Q: The target is the ribosomal silencing factor RsfS, from Bacteria candidate phyla.

Target sequence: MTTTRKTPPEGEELARLIALCLDEGKAEEVVALDLRGIAAMSDYFVIASGVTENHVRALCERIERDLAPRGAKPLHREGLETWNWVLLDYFDVVVHIFRRPVRRYYDLERLWGDAPALELGL

Starting minibinder: SKEAMLRRMEEELAEKIFRSLRRWLRAIEEGASEEEIEEAEEEFDMIVEAGRGYEYLIEKPRQ

Predicted structure:
């Protein structure tokens, strides 16, 4: 009993699992940024694009579906009324899913231009 | 630094709001087509809507 329980994913492992979920869901331009020592709000960002509002919603549902059995649930969600920019806060990792044209328009990634990107192997 | 990053986020949001508002008002002032005015308005609305995401990131508790 005491020695076989898995712990929920966190940190870099969580970021990589989320990136994999997004890639499997056919998200575009999946990027994971290592923010440790740079940003105050989390250790990692995972950023991706969906083609349509329905695609963005499906990507979010896929992430939550795949991570819940592993014990990871978001602390907070934003953007679920419009699906233009969805934010899922998994504590160590903040997920950003944009509808494709919106990502370039907000240019959120420029704010963290000095952050190293994780090599995802996708 | 972390403080500098948060300040940049606030400045970027404010700049985007101001720029989009100026584009919308200029389109009206110059008598742009109805479609062009609507596009500028939609741009402004999208940036204001994004303000909730920016605000959350700025105010998120540290880990």
């Amino acid at each position: 009993m005491t020695t076989t329980r898995k712990t929920p994913p966190e940190g870099e492992e969580l970021a990589r699992l989320i990136a994999l979920c997004l890639d499997e869901g056919k998200a575009e331009e999946v990027v994971a940024l290592d923010l440790r020592g740079i940003a105050a709000m989390s250790d990692y960002f995972v950023i991706a694009s969906g083609v349509t509002e329905n695609h963005v919603r499906a990507l979010c549902e896929r992430i939550e579906r795949d991570l819940a059995p592993r014990g990871a649930k978001p602390l907070h969600r934003e953007g679920l009324e419009t699906w233009n920019w969805v934010l899922l806060d998994y504590f160590d990792v903040v997920v950003h899913i944009f509808r494709r044209p919106v990502r370039r328009y907000y240019d959120l990634e420029r704010l963290w231009g000095d952050a190293p990107a994780l090599e995802l192997g996708l | 630094s972390k403080e500098a990053m948060l300040r940049r986020m606030e400045e970027e949001l404010a700049e985007k709001i101001f720029r989009s508002l100026r584009r919308w008002l200029r389109a009206i002032e110059e008598g742009a087509s109805e479609e062009e005015i609507e596009e500028a308005e939609e741009e402004f609305d999208m940036i204001v809507e994004a303000g909730r995401g920016y605000e959350y990131l700025i105010e998120k508790p540290r880990q």

All structures and binding outcomes here are computer predictions, not measurements.

Trial 1 makes two mutations in the binder, R8->F and G53->S. R8 rests against target L111, while G53 only grazes target W85 and L87. What happens?

A: Predicted affinity is much higher, and this design becomes the parent. F8 keeps the L111 contact. S53 packs against W85 and L87 and hydrogen-bonds to the W85 backbone. A small polar side chain plausibly suits this spot beside a target strand, though the trial cannot separate the two mutations.

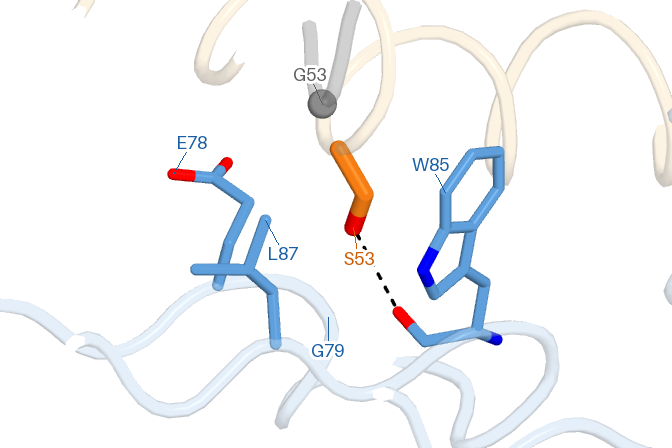
G53->S by target W85 and L87, with the old side chain gray, the new one orange and target residues blue. Here and below, any dashes link polar atoms that lie close in one sampled model; the text follows the consensus of the predictions, so the two can differ.

Q: Trial 2 combines F8->R with Y54->F. F8 touches target L111, and Y54 sits against target W85, Y106 and L111.

A: Predicted binding is reduced, so the parent stays. R8 finds no stable partner, while F54 keeps the tyrosine's contacts and adds target L108. Lost packing along the binder's first helix may be responsible, but neither mutation is tested alone.

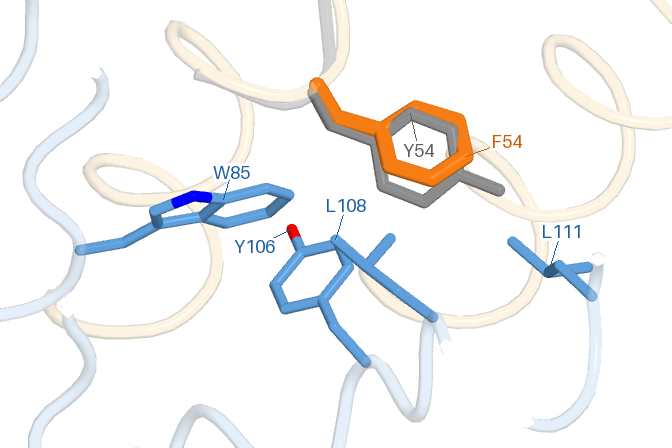
Y54->F among target W85, Y106, L108 and L111.

Q: Trial 3 pairs K2->V with S53->L. K2 lies along target I38, A39 and A40, and S53 bonds to the backbone of target W85.

A: This is expected to be a much weaker binder. V2 loses hold of that loop. L53 reaches target E78, W85, V86 and L87 but cannot make the serine's hydrogen bond. Its bulk may also crowd the strand, although K2->V could share the blame.

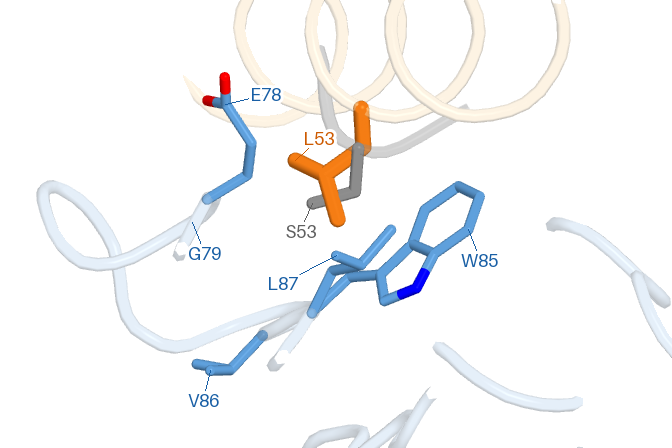
S53->L beside target E78, W85, V86 and L87.

Q: Trial 4 is E12->D, in the first helix. In the parent, E12 has no steady contact with the target.

A: Predicted affinity is higher, making this the new parent. D12 only brushes target Y106. Elsewhere, binder R19 gains packing with target Y105, and binder K16 loses a hydrogen bond to that residue's backbone. These contacts do not clearly explain the gain.

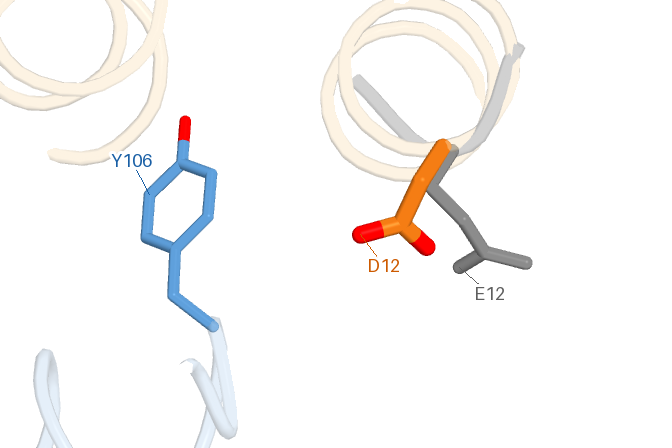
E12->D near target Y106.

Q: Trial 5 is Y54->G, at the ring lying against target W85, Y106 and L111.

A: Predicted binding is greatly reduced. G54 makes no lasting contact, and the binder adopts a different pose. The ring probably anchors it on this hydrophobic patch, and glycine may also loosen the helix.

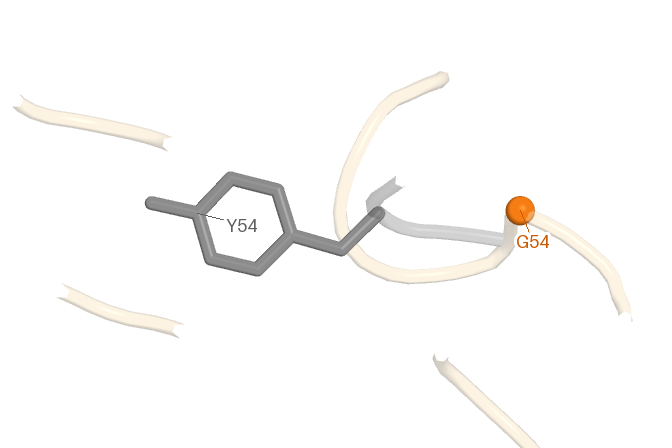
Y54->G, with the old binder laid onto the new pose.

Q: Trial 6 is M5->Q. The methionine packs against target L111 and W112.

A: Predicted affinity is about the same, and the parent is kept. Q5 touches target A39 and W112 and hydrogen-bonds to the backbone of I38 and A40. The new polar contacts may offset the lost hydrophobic one.

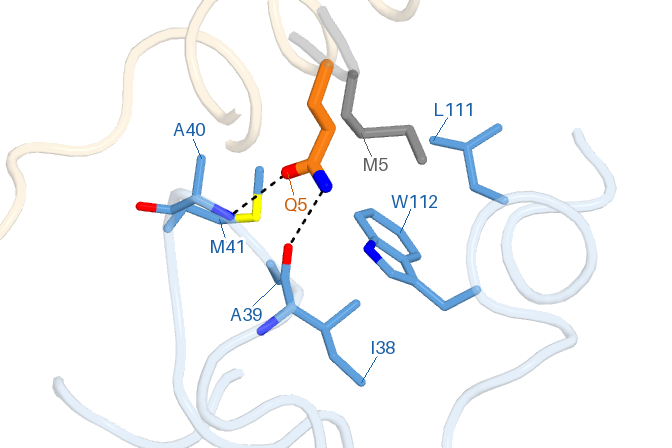
M5->Q between target I38, A39, A40 and W112.

Q: Trial 7 brings E43->F and P61->L, both in the second helix. E43 hardly reaches target Y105, and P61 has no regular partner.

A: Predicted binding is improved, and both mutations are carried forward. F43 packs against Y105, and L61 against target A40 and M41, while binder K2 lets go of the I38 to A40 loop. Hydrophobic packing at opposite ends of the helix is a likely reason, and leucine suits a helix better than proline. Either mutation could supply the gain.

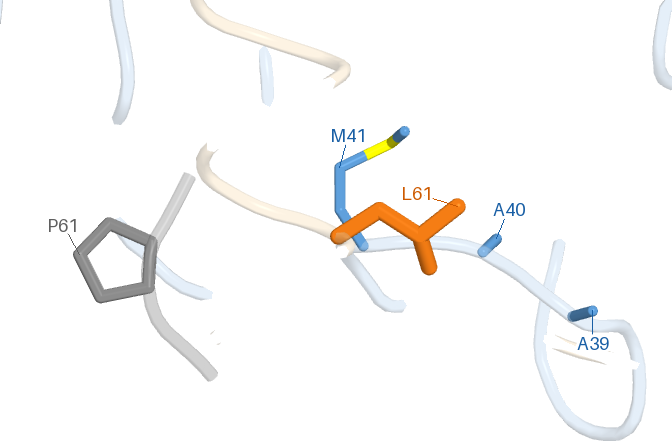
P61->L by target A40 and M41, with the old binder laid onto the new pose.

Q: Trial 8 is L57->A. This leucine nestles among target M41, F45, W85, L87, H96 and L108.

A: Predicted binding is essentially unchanged, so L57 stays. A57 makes only faint contact with M41 and L87. Binder Y54 picks up L108, which may compensate in part, but the contacts do not explain why so much packing is dispensable.

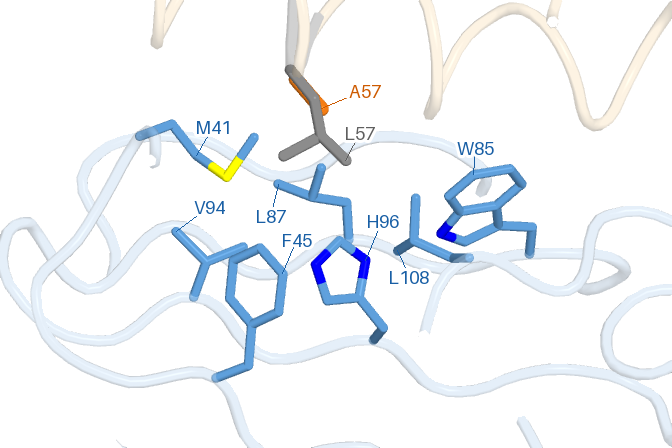
L57->A facing target M41, F45, W85, L87, H96 and L108.

Q: Trial 9 combines F8->R and M46->E. F8 leans on target L111, and M46 on target N84 and V102.

A: Predicted affinity hardly moves, and neither is kept. R8 just skims L111. E46 retains N84 and trades V102 for a salt bridge with target R99, so charge pairing may make up for lost packing.

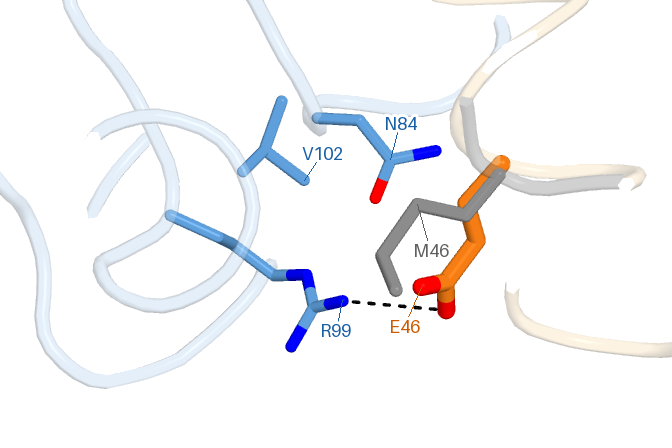
M46->E near target N84, R99 and V102.

Q: Trial 10 makes I47->F and R52->K. I47 packs against target Y105 and Y106. R52 touches target E78 and forms a salt bridge with E81.

A: A far weaker binder is expected. F47 keeps both tyrosines and adds target V102, but binder F43 loses Y105. K52 keeps E78 without the salt bridge. The larger ring may displace its neighbor, though the lysine could also contribute.

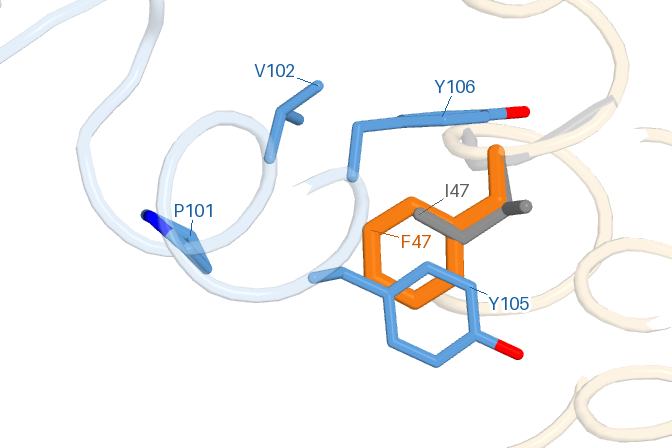
I47->F beside target V102, Y105 and Y106.

Q: Trial 11 pairs A50->L with R52->K. A50 sits against target W85, and R52 lies by target E78 and E81.

A: Predicted affinity is lower. L50 spreads across target N84, W85, V102 and Y106, while K52 scarcely reaches E78. Binder G51 loses its backbone hydrogen bond to Y106, suggesting that leucine may wedge the helix away. Again, the lysine's share is unknown.

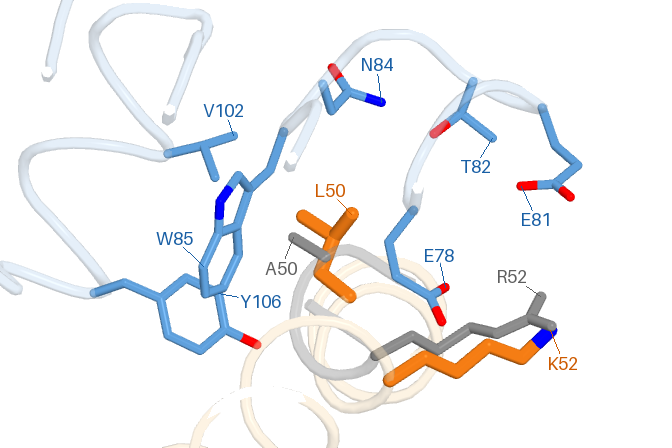
A50->L and R52->K with target E78, E81, N84, W85, V102 and Y106.

Q: Trial 12 is E49->S with R52->N. E49 hydrogen-bonds to target T82 and N84 but lies near the like-charged E81, the salt-bridge partner of binder R52.

A: There is little change in predicted binding, and the parent stands. S49 preserves both hydrogen bonds, and N52 still touches target E78. Removing a repulsion and an attraction together may roughly cancel out.

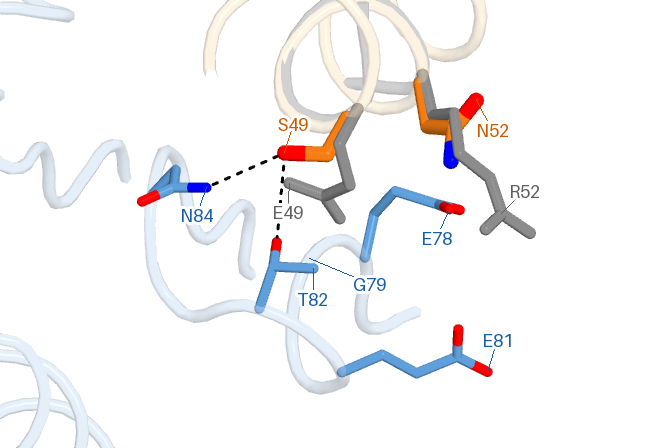
E49->S and R52->N by target E78, E81, T82 and N84.

Q: Trial 13 makes K16->L and I47->R. Both original residues pack against target Y105 and Y106.

A: Predicted affinity is much lower. L16 keeps the lysine's contacts. R47 keeps a backbone hydrogen bond to Y106 but no longer packs against it, and binder L13 loses Y106 too. A long, charged side chain probably fits poorly by these rings, though it is not tested alone.

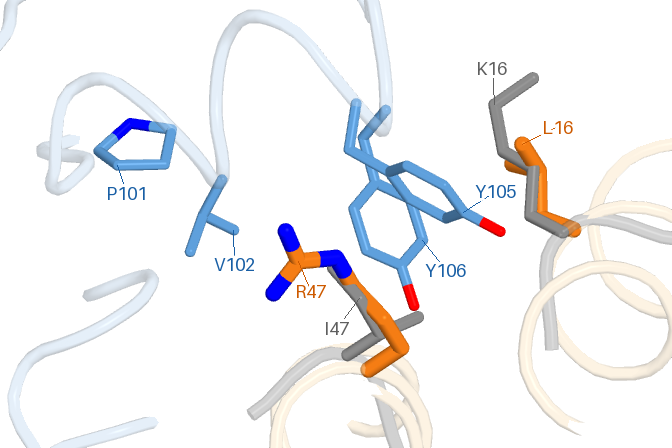
I47->R and K16->L around target Y105 and Y106.

Q: Trial 14 combines S53->L and L57->Y. S53 bonds to the backbone of target W85, and L57 occupies the patch around target M41, F45 and L87.

A: Predicted binding is sharply reduced. L53 touches target E78 and W85 without the hydrogen bond. Y57 loses W85, L87 and H96 and reaches target W112, which binder M5 and M9 no longer touch. Either larger side chain could be disturbing the fit.

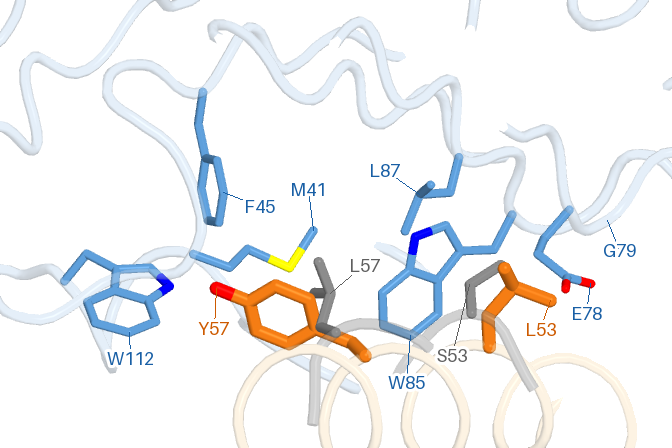
L57->Y and S53->L with target M41, F45, E78, W85 and W112.

Q: Trial 15 is K16->R with Y56->I. K16 lies on target Y105 and Y106. Y56 contacts target H76, L87 and D89, hydrogen-bonding to the last.

A: The design is expected to bind about as well as the parent, which stays. R16 keeps both tyrosines and adds a hydrogen bond to the Y105 backbone, but approaches the positive target R110. I56 holds H76 and L87 and swaps D89 for E78. The bond to D89 seems dispensable here.

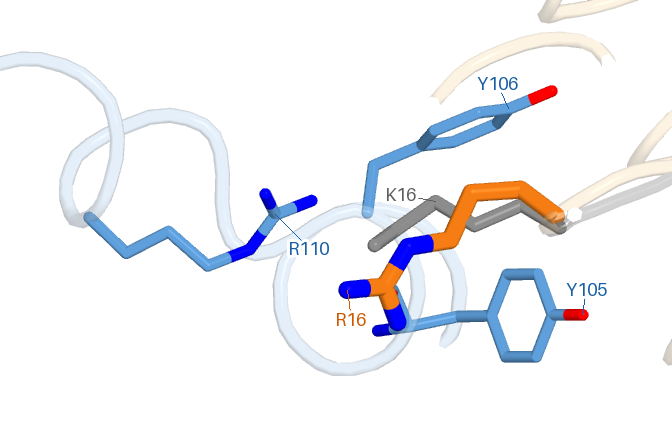
K16->R near target Y105, Y106 and R110.

Q: Trial 16 makes L13->V and K60->Q. L13 touches target Y106. K60 packs against target M41 and V94, forms a salt bridge with D89 and bonds to the F91 backbone.

A: Predicted affinity stays level, and neither is adopted. V13 barely reaches Y106, and Q60 keeps only M41. The lysine's polar contacts may be worth little because water competes for them.

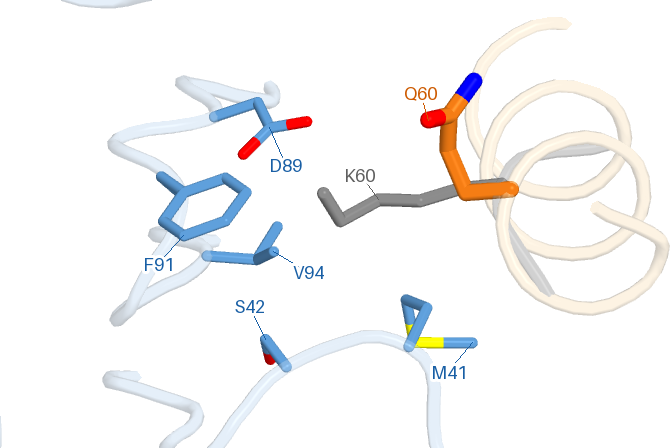
K60->Q near target M41, D89, F91 and V94.

Q: Trial 17 is S53->F alone, replacing the serine that packs against target W85 and L87 and bonds to the W85 backbone.

A: This is predicted to be a much weaker binder. F53 touches target E78, G79, W85 and L87, but the hydrogen bond is gone, as are backbone bonds from binder S20 to target Y105 and binder I47 to target Y106. Together with the leucine trials, this suggests that bulk here pushes the binder out of position.

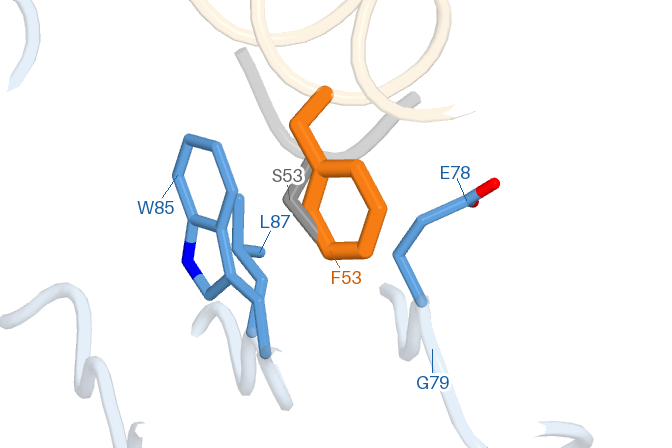
S53->F against target E78, G79, W85 and L87.

Q: Trial 18 is K16->M, at the lysine resting on target Y105 and Y106.

A: Predicted binding is effectively unchanged, so K16 remains. M16 makes the same contacts, which suggests that the side chain's nonpolar stretch matters more than its charge.

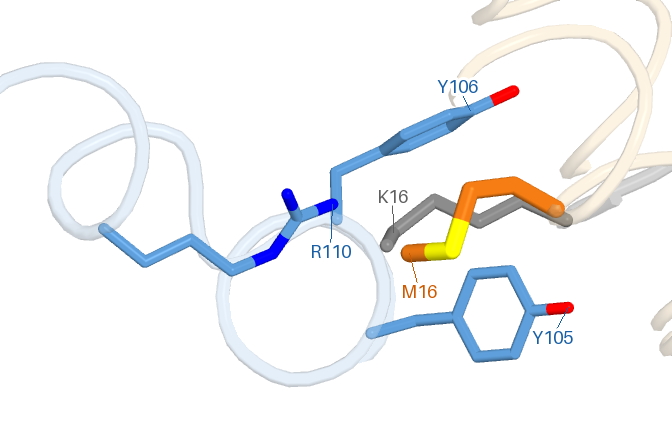
K16->M beside target Y105, Y106 and R110.

Q: Trial 19 applies F8->R and Y54->F to the current parent. F8 contacts target L111, and Y54 contacts target W85, Y106 and L111.

A: Predicted affinity is about the same, and the parent is retained. Both replacements keep those contacts. Unlike in trial 2, R8 holds on to L111, so the pair's effect seems to depend on the surrounding sequence. The ring at 54 appears to matter more than its hydroxyl.

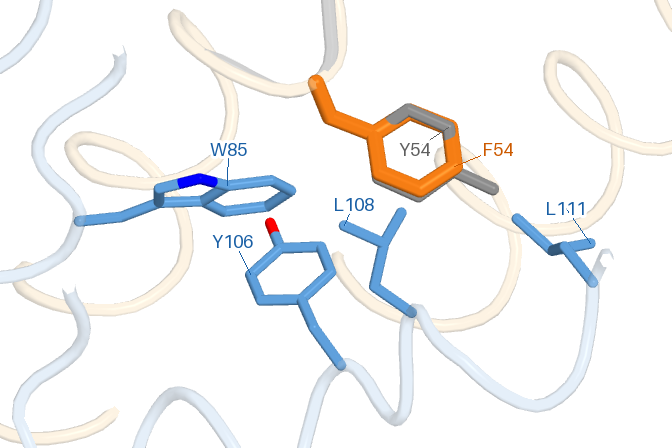
Y54->F with target W85, Y106, L108 and L111.

Q: Which design is best overall?

A: The one from trial 7, carrying R8->F, E12->D, E43->F, G53->S and P61->L. Its predicted affinity is much higher than the starting design's, and its interface is modelled with confidence.

Final sequence: SKEAMLRFMEEDLAEKIFRSLRRWLRAIEEGASEEEIEEAEEFFDMIVEAGRSYEYLIEKLRQ

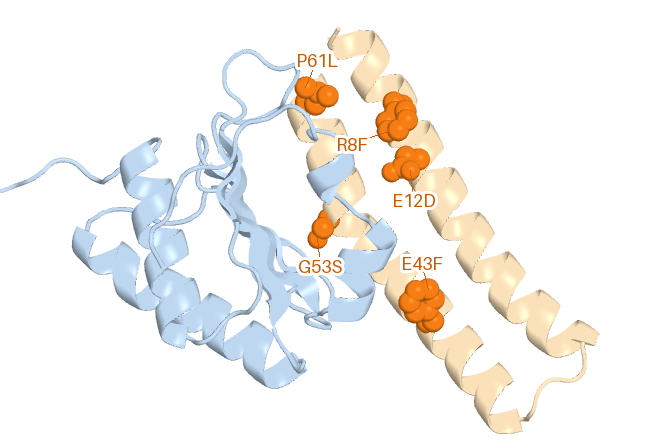
The final complex, with the target pale blue, the binder pale orange and side chains that differ from the start as orange spheres.

Q: What does this target want from a binder?

A: The predictions favor a close fit of the binder's second helix over target W85, L87, Y105, Y106 and L111. That means an aromatic ring at binder position 54 and a small residue at 53, preferably serine for its bond to the W85 backbone. On evidence from paired mutations, they also favor isoleucine at 47, alanine at 50, and hydrophobic residues at 43 and 61 to meet target Y105, A40 and M41. Aspartate is preferred over glutamate at 12, for unclear reasons.

Binder positions 5, 13, 16, 46, 49, 56 and 60 tolerate the tested changes in at least one design, and 57 can shrink to alanine. Individual salt bridges appear to count for little. The predictions argue most clearly against glycine at 54 and bulk at 53, and less certainly against larger residues at 47, 50 and 57 or lysine at 52.